Designing a minibinder against odorant-binding protein 17

A lone phenylalanine marks this site on odorant-binding protein 17 from Panheteroptera, a stretch of helices and loops where many of the other side chains are charged or polar. The binder is a 76-residue minibinder that meets the site with two helices.

Target sequence: MAPTYVFAVVLVLCTALPKINGYKEELKKTIASCQDGREVTDDEIEEFVKPLIPQTQEEKCLMACVFRTFNVISDGTFDKRIALAVSKDLLKSDPEKVKKITAVIDHCGDDIPKKMGNDCDLAFEIMQCYVKWEKEVGMI

Starting binder: NPSPEEQRIMKQIKGTTIAIDQIKEIIEGNKKKLEEGEDSDEDRDDRKYYIEHLEINLAEKEILLPQLKEELKQAQ

The predicted pose of the binder on its target:
Amino acid sequence: MAPTYVFAVVLVLCTALPKINGYKEELKKTIASCQDGREVTDDEIEEFVKPLIPQTQEEKCLMACVFRTFNVISDGTFDKRIALAVSKDLLKSDPEKVKKITAVIDHCGDDIPKKMGNDCDLAFEIMQCYVKWEKEVGMI
Amino acid sequence: NPSPEEQRIMKQIKGTTIAIDQIKEIIEGNKKKLEEGEDSDEDRDDRKYYIEHLEINLAEKEILLPQLKEELKQAQ
């Protein structure tokens, strides 16, 4: 059972997820594809929204898999243009959060190494950067 | 009783199959949003860029899946 390493991607990108019922099923499918088809329960999704930086290699690699599925990571590279497109879709009803997440992604596009040899380590770098700047801009 | 190697490949097949279905759904949803025409000019260009990269990812996985199935057959 590994509910702690499922949570970080979506909450860091969006604080409105509990209010979007349809997104819950899409998120379950994405995580399931990254855990060899193991279904994620509603209770595990509820814990998923807690903002945490991945601590173990397994958590980092799960996060990398989710980022690859949305193409936020590709071949050791963080694509901030895709990250912004995804975030804007998730947050479009809240212009203030769109402005804040845009600033976060712009900062992180500068701060994250341009290329890393390991997507799991890159996902860790992305999450560290997102949490840092989300605190700075007042999203969390 | 499948070997550890067979089990590993079977898990990869299941995960890849689910990922293909999920990526197709994301692509279809984004194409619908383009057709609705509600994006700003900048958001429309970013959406087209996103769809293009999703299609590359999908193509890669659609090549990978039959390779995994052949690998499983050889491991059996």

Every structure and effect described here comes from a computer prediction, and none has been measured. Each variant is built on the incumbent, the best design so far, and compared with it. Substitutions always refer to the binder.

(1) Y50F is predicted to be advantageous and becomes the incumbent. On the binder's second helix, Tyr50 rests against target Ile82 and Val86. Phenylalanine keeps these contacts and adds target Phe70, suggesting that this greasy patch suits a ring without a hydroxyl. Elsewhere, binder Asn30 gains a hydrogen bond to target Tyr23, while binder Gln22 loses its bond to target Thr30.

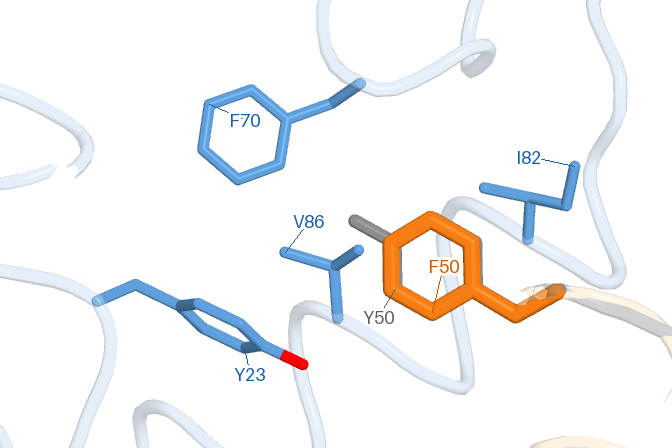
Y50F, with the old side chain in gray, the new one in orange, and target Tyr23, Phe70, Ile82 and Val86 in blue. Dashes in these pictures mark polar contacts in a single prediction; the text goes by what most predictions agree on, which may be fewer bonds.

(2) With D46Y, predicted affinity falls. Asp46, on the second helix, forms a salt bridge with target Arg81. Tyrosine instead lies against target Arg81, Leu84, Ala85 and Lys88, but the broader contact apparently cannot repay the lost charge pair. Binder Asn30 also loses its bond to target Tyr23.

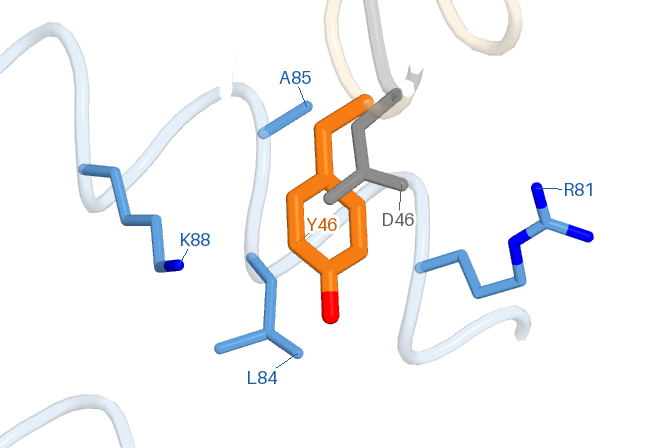
D46Y beside target Arg81, Leu84, Ala85 and Lys88.

(3) R47E is predicted to be severely damaging. The neighboring Arg47 pairs with target Asp89, and glutamate puts a negative charge beside that acid. Turning attraction into repulsion is the likely cause, and binder Phe50 loses touch with target Phe70 as well.

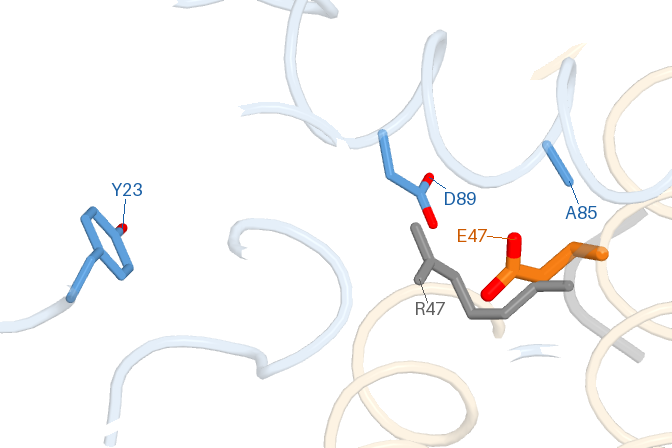
R47E with target Tyr23, Ala85 and Asp89.

(4) Y49Q ranks far worse. Tyr49, on the second helix, hydrogen-bonds to target Asp79 and lies against that residue, Arg81 and Ile82. The variant cannot be placed reliably on the target, so its contacts are unknown. A flexible amide probably cannot replace the ring's broad surface.

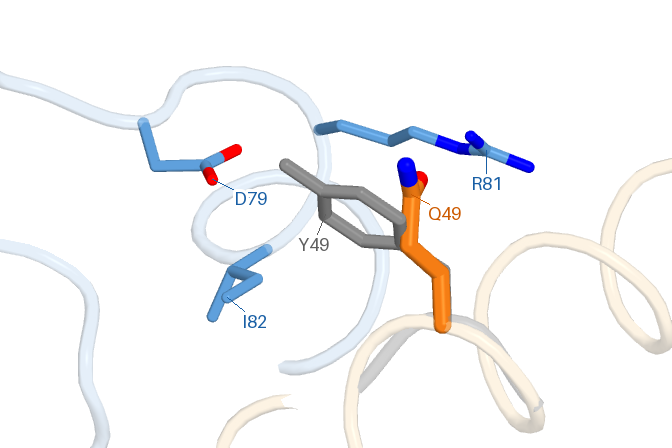
Y49Q laid onto the earlier design's pose, with target Asp79, Arg81 and Ile82.

(5) K14E/N30L/L54P/N57F is predicted to destabilize the complex greatly, and no trustworthy binding mode emerges. In the incumbent, Asn30 and Asn57 hydrogen-bond to target Tyr23 and Asn71, respectively, while Lys14 and Leu54 only graze the target. The nonpolar replacements cannot make those bonds, and proline may distort the second helix, but the blame cannot be apportioned.

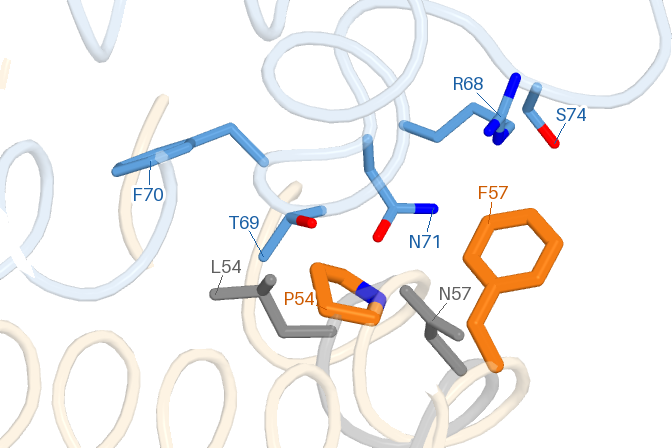
N57F and L54P laid onto the earlier design's pose, near target Arg68, Thr69, Phe70 and Asn71.

(6) F50M is computed to be unfavorable. Methionine still meets target Ile82 and Val86 but, like the original tyrosine, misses Phe70. Being nonpolar seems insufficient here, as the preferred residue is the one that reaches the target's ring.

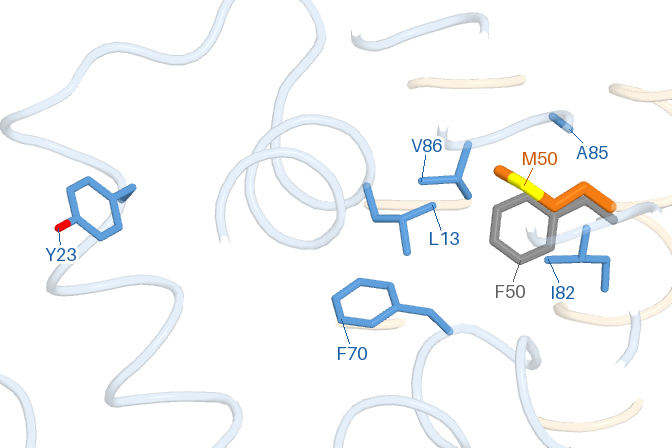
F50M among target Phe70, Ile82, Ala85 and Val86.

(7) For K14Y/I23A/Y49Q/L54W, predicted affinity falls steeply, and the binder's placement is uncertain. Its Lys14, Ile23 and Leu54 made only glancing contacts beforehand. Y49Q was highly unfavorable alone and could account for the result, so little can be learned about the other substitutions.

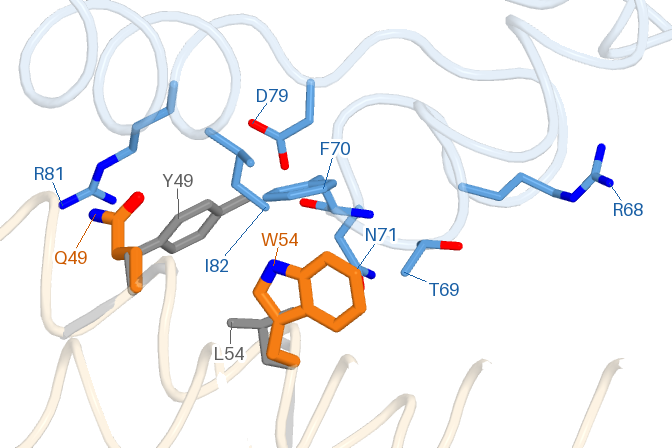
L54W and Y49Q laid onto the earlier design's pose, with target Phe70, Asn71, Asp79, Arg81 and Ile82.

(8) K33H ranks worse. Lys33, on the binder's first helix, forms a salt bridge with target Asp89. Histidine, shorter and mostly neutral, gives this up and merely brushes target Lys92. The lost charge pair is a plausible explanation, although binder Asn30 also loses its bond to target Tyr23.

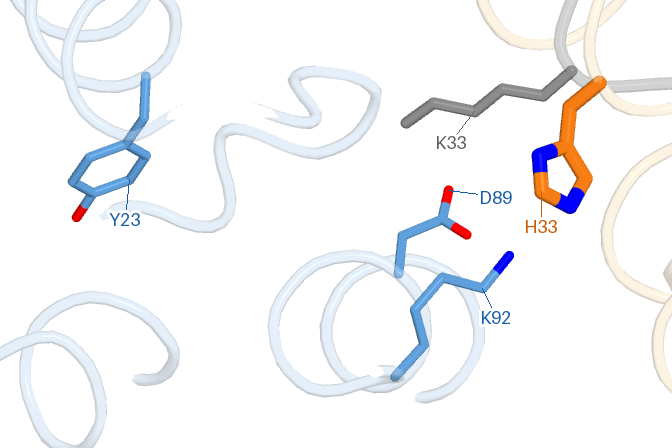
K33H near target Tyr23, Asp89 and Lys92.

(9) Q22N is predicted to stabilize the complex and joins Y50F in the incumbent. On the first helix, Gln22 was simply resting against target Lys29. Asparagine keeps that contact, touches target Glu26, and hydrogen-bonds to the Glu26 backbone and to target Thr30. The gain probably comes from an amide that now finds polar partners.

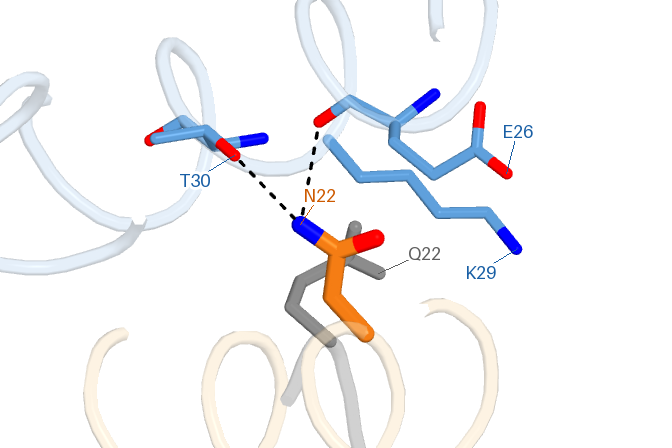
Q22N with target Glu26, Lys29 and Thr30.

(10) K33R is predicted to be tolerated, with no clear gain, so lysine stays. Arginine keeps the salt bridge to target Asp89 and likewise sits near the positive target Lys92. Taken with K33H, this suggests that either long, positive side chain serves.

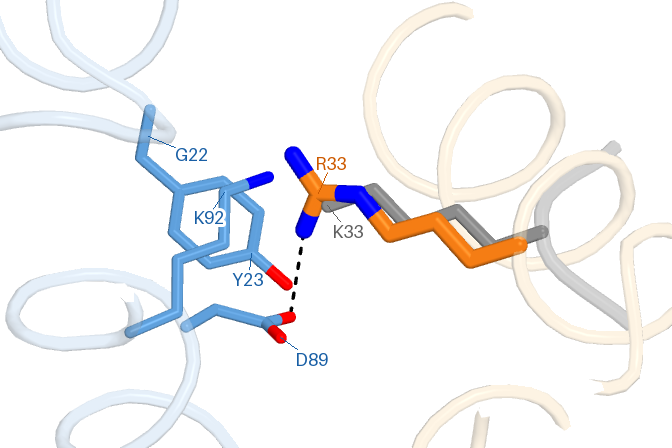
K33R near target Tyr23, Asp89 and Lys92.

(11) H53D is computed to be strongly unfavorable. His53, on the second helix, touches target Asn71 and Ile82. Aspartate retains these contacts, and a backbone hydrogen bond to Asn71 appears, but its carboxylate lies close to target Asp79. Repulsion likely outweighs the added bond.

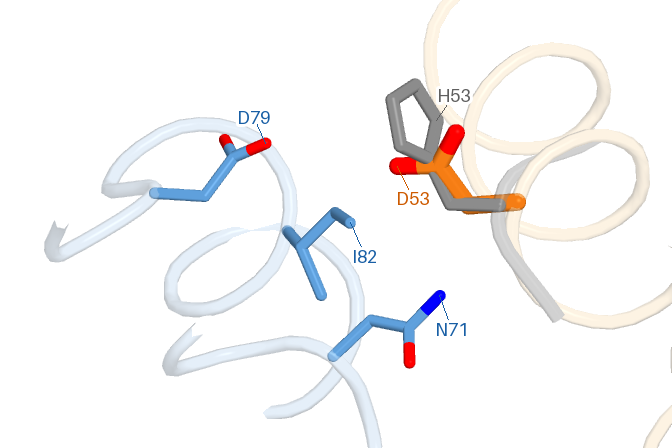
H53D with target Asn71, Asp79 and Ile82.

(12) D46N/Y49E/F50Y/N57Q ranks far worse and yields no dependable model of the complex. It removes the charge that paired with target Arg81, swaps the ring beside target Asp79 for an acid, and undoes Y50F. It also lengthens Asn57, which bonded to target Asn71 and the backbone of Arg68 and Thr69. Several of these changes could hurt, and none is isolated.

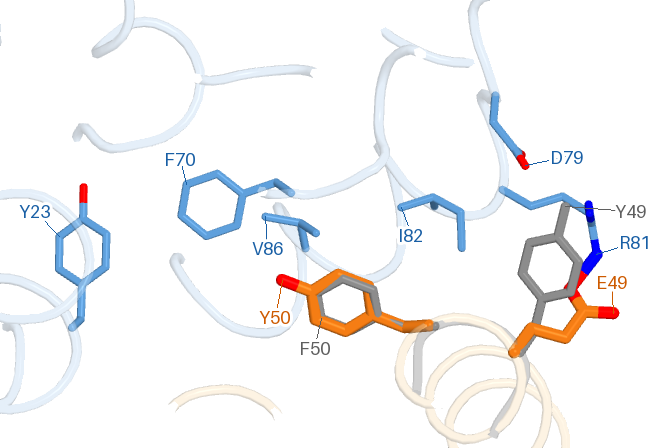
F50Y and Y49E with target Phe70, Asp79, Arg81, Ile82 and Val86.

(13) Y49F lowers predicted affinity, though less than Y49Q did. The ring still lies against target Arg81 and Ile82, but the hydrogen bond and contact with Asp79 disappear. Ring and hydroxyl both seem to contribute. Compare binder position 50, where removing the same hydroxyl helps in nonpolar surroundings.

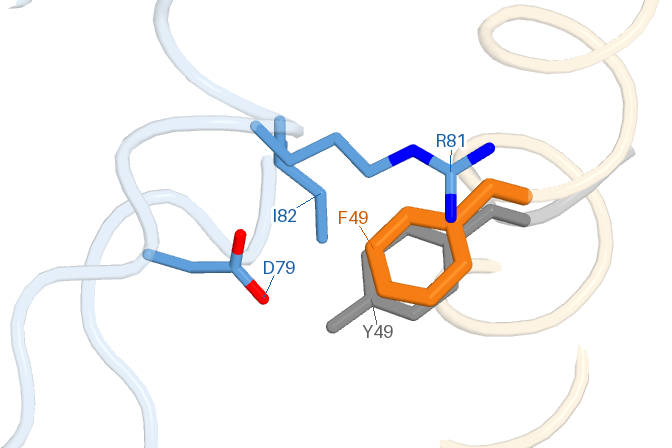
Y49F beside target Asp79, Arg81 and Ile82.

(14) N22L is predicted to be damaging. Leucine is similar in size to asparagine and touches target Glu26, Lys29 and Thr30, but its side chain cannot hydrogen-bond. Filling the space is apparently not enough on this polar surface.

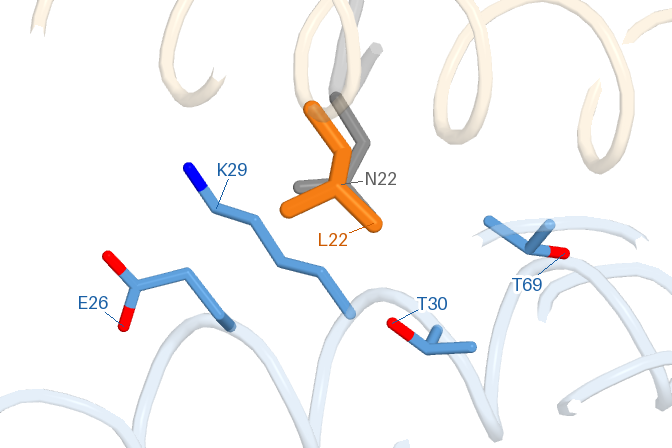
N22L with target Glu26, Lys29, Thr30 and Thr69.

(15) K14M leaves predicted affinity essentially unchanged and is not kept. Lys14, early in the first helix, touches Gly37 in a target loop, and methionine touches Asp36 too. Lysine had no salt bridge to lose, which may explain the indifference.

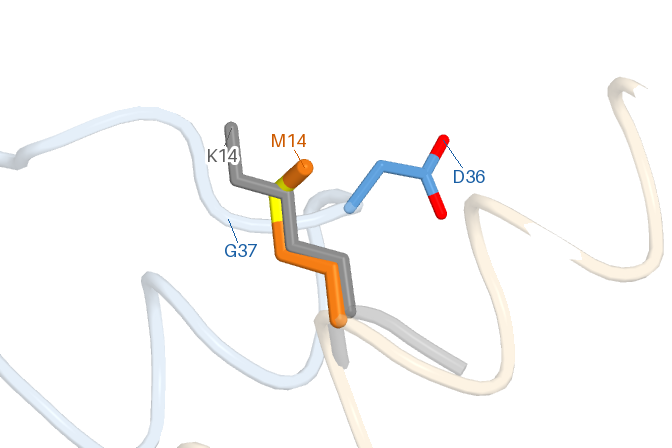
K14M beside target Asp36 and Gly37.

(16) N22Q/N30R/N57Q/E60Q is computed to be favorable and becomes the incumbent. Binder Arg30 trades the asparagine's hydrogen bond to target Tyr23 for packing against it, and forms salt bridges with target Glu26 and Asp89. The restored Gln22 now holds the hydrogen bonds that Asn22 made, suggesting that these matter more than side-chain length. Binder Gln57 keeps the bonds to target Asn71 and the Arg68 backbone but loses that to Thr69, and binder position 60 has no persistent contact before or after. The new charge pairs are an appealing explanation, but the gain can be credited only to the set.

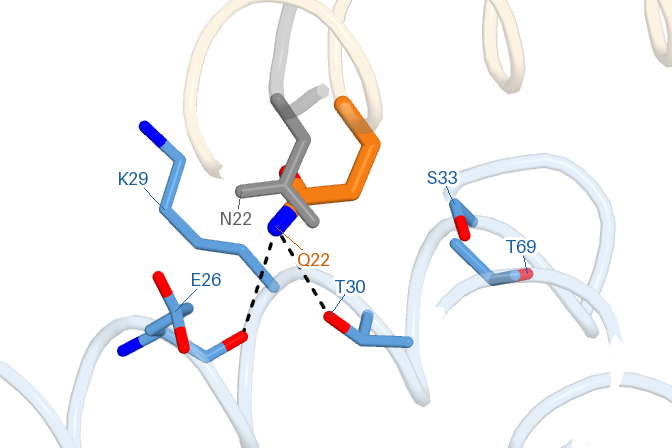
N22Q with target Glu26, Lys29, Thr30 and Ser33.

(17) K11N ranks about level with the incumbent, which stays. Lys11, on the first helix, only skims target Asp36, and asparagine has no lasting contact. There was presumably little to lose at this edge.

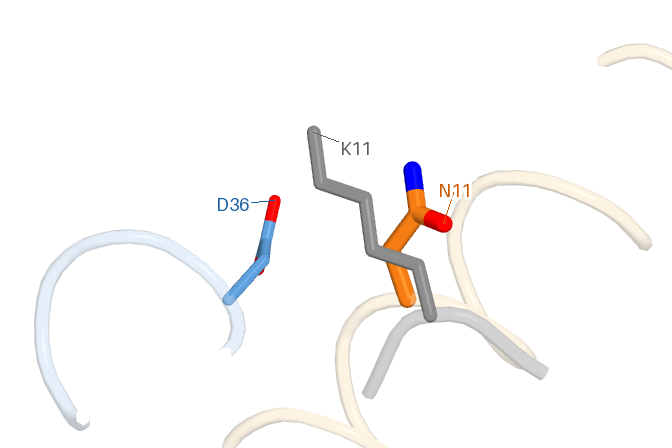
K11N near target Asp36.

The best design overall is variant 16, which ranks far better than the start and has a confidently predicted interface. It carries Y50F/N30R/N57Q/E60Q, with position 22 back at glutamine.

Final binder: NPSPEEQRIMKQIKGTTIAIDQIKEIIEGRKKKLEEGEDSDEDRDDRKYFIEHLEIQLAQKEILLPQLKEELKQAQ

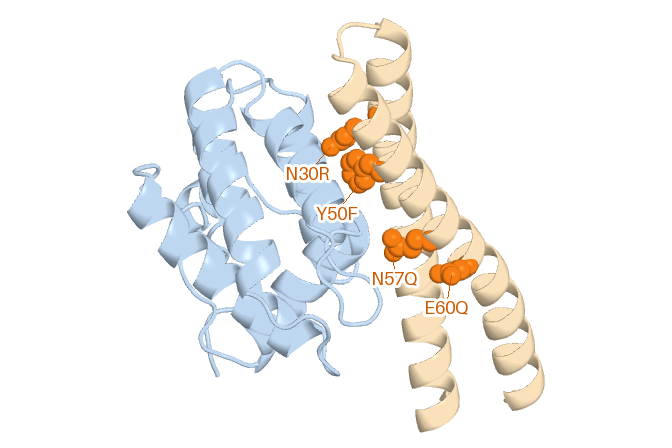
The final complex, with the target in pale blue, the binder in pale orange, and side chains that differ from the start as orange spheres.

For this target, the predictions favor an aromatic center on the binder's second helix. Position 50 prefers phenylalanine against target Phe70, Ile82 and Val86, while position 49 prefers tyrosine, whose hydroxyl can reach target Asp79. Around them, complementary charges are favored: an acid at binder position 46 for target Arg81, and arginine at 47 for target Asp89.

On the first helix, the predictions favor a hydrogen-bonding amide at position 22 and lysine or arginine at 33, although Lys33 no longer pairs with target Asp89 in the final model. The best design also has Arg30 reaching target Glu26 and Asp89, and Gln57 bonding to target Arg68 and Asn71, neither tested alone. Binder positions 11 and 14 appear permissive. The changes to avoid are placing acids near target Asp79 or Asp89, removing the ring at binder position 49 or 50, and trading a salt bridge or hydrogen bond for bulk alone.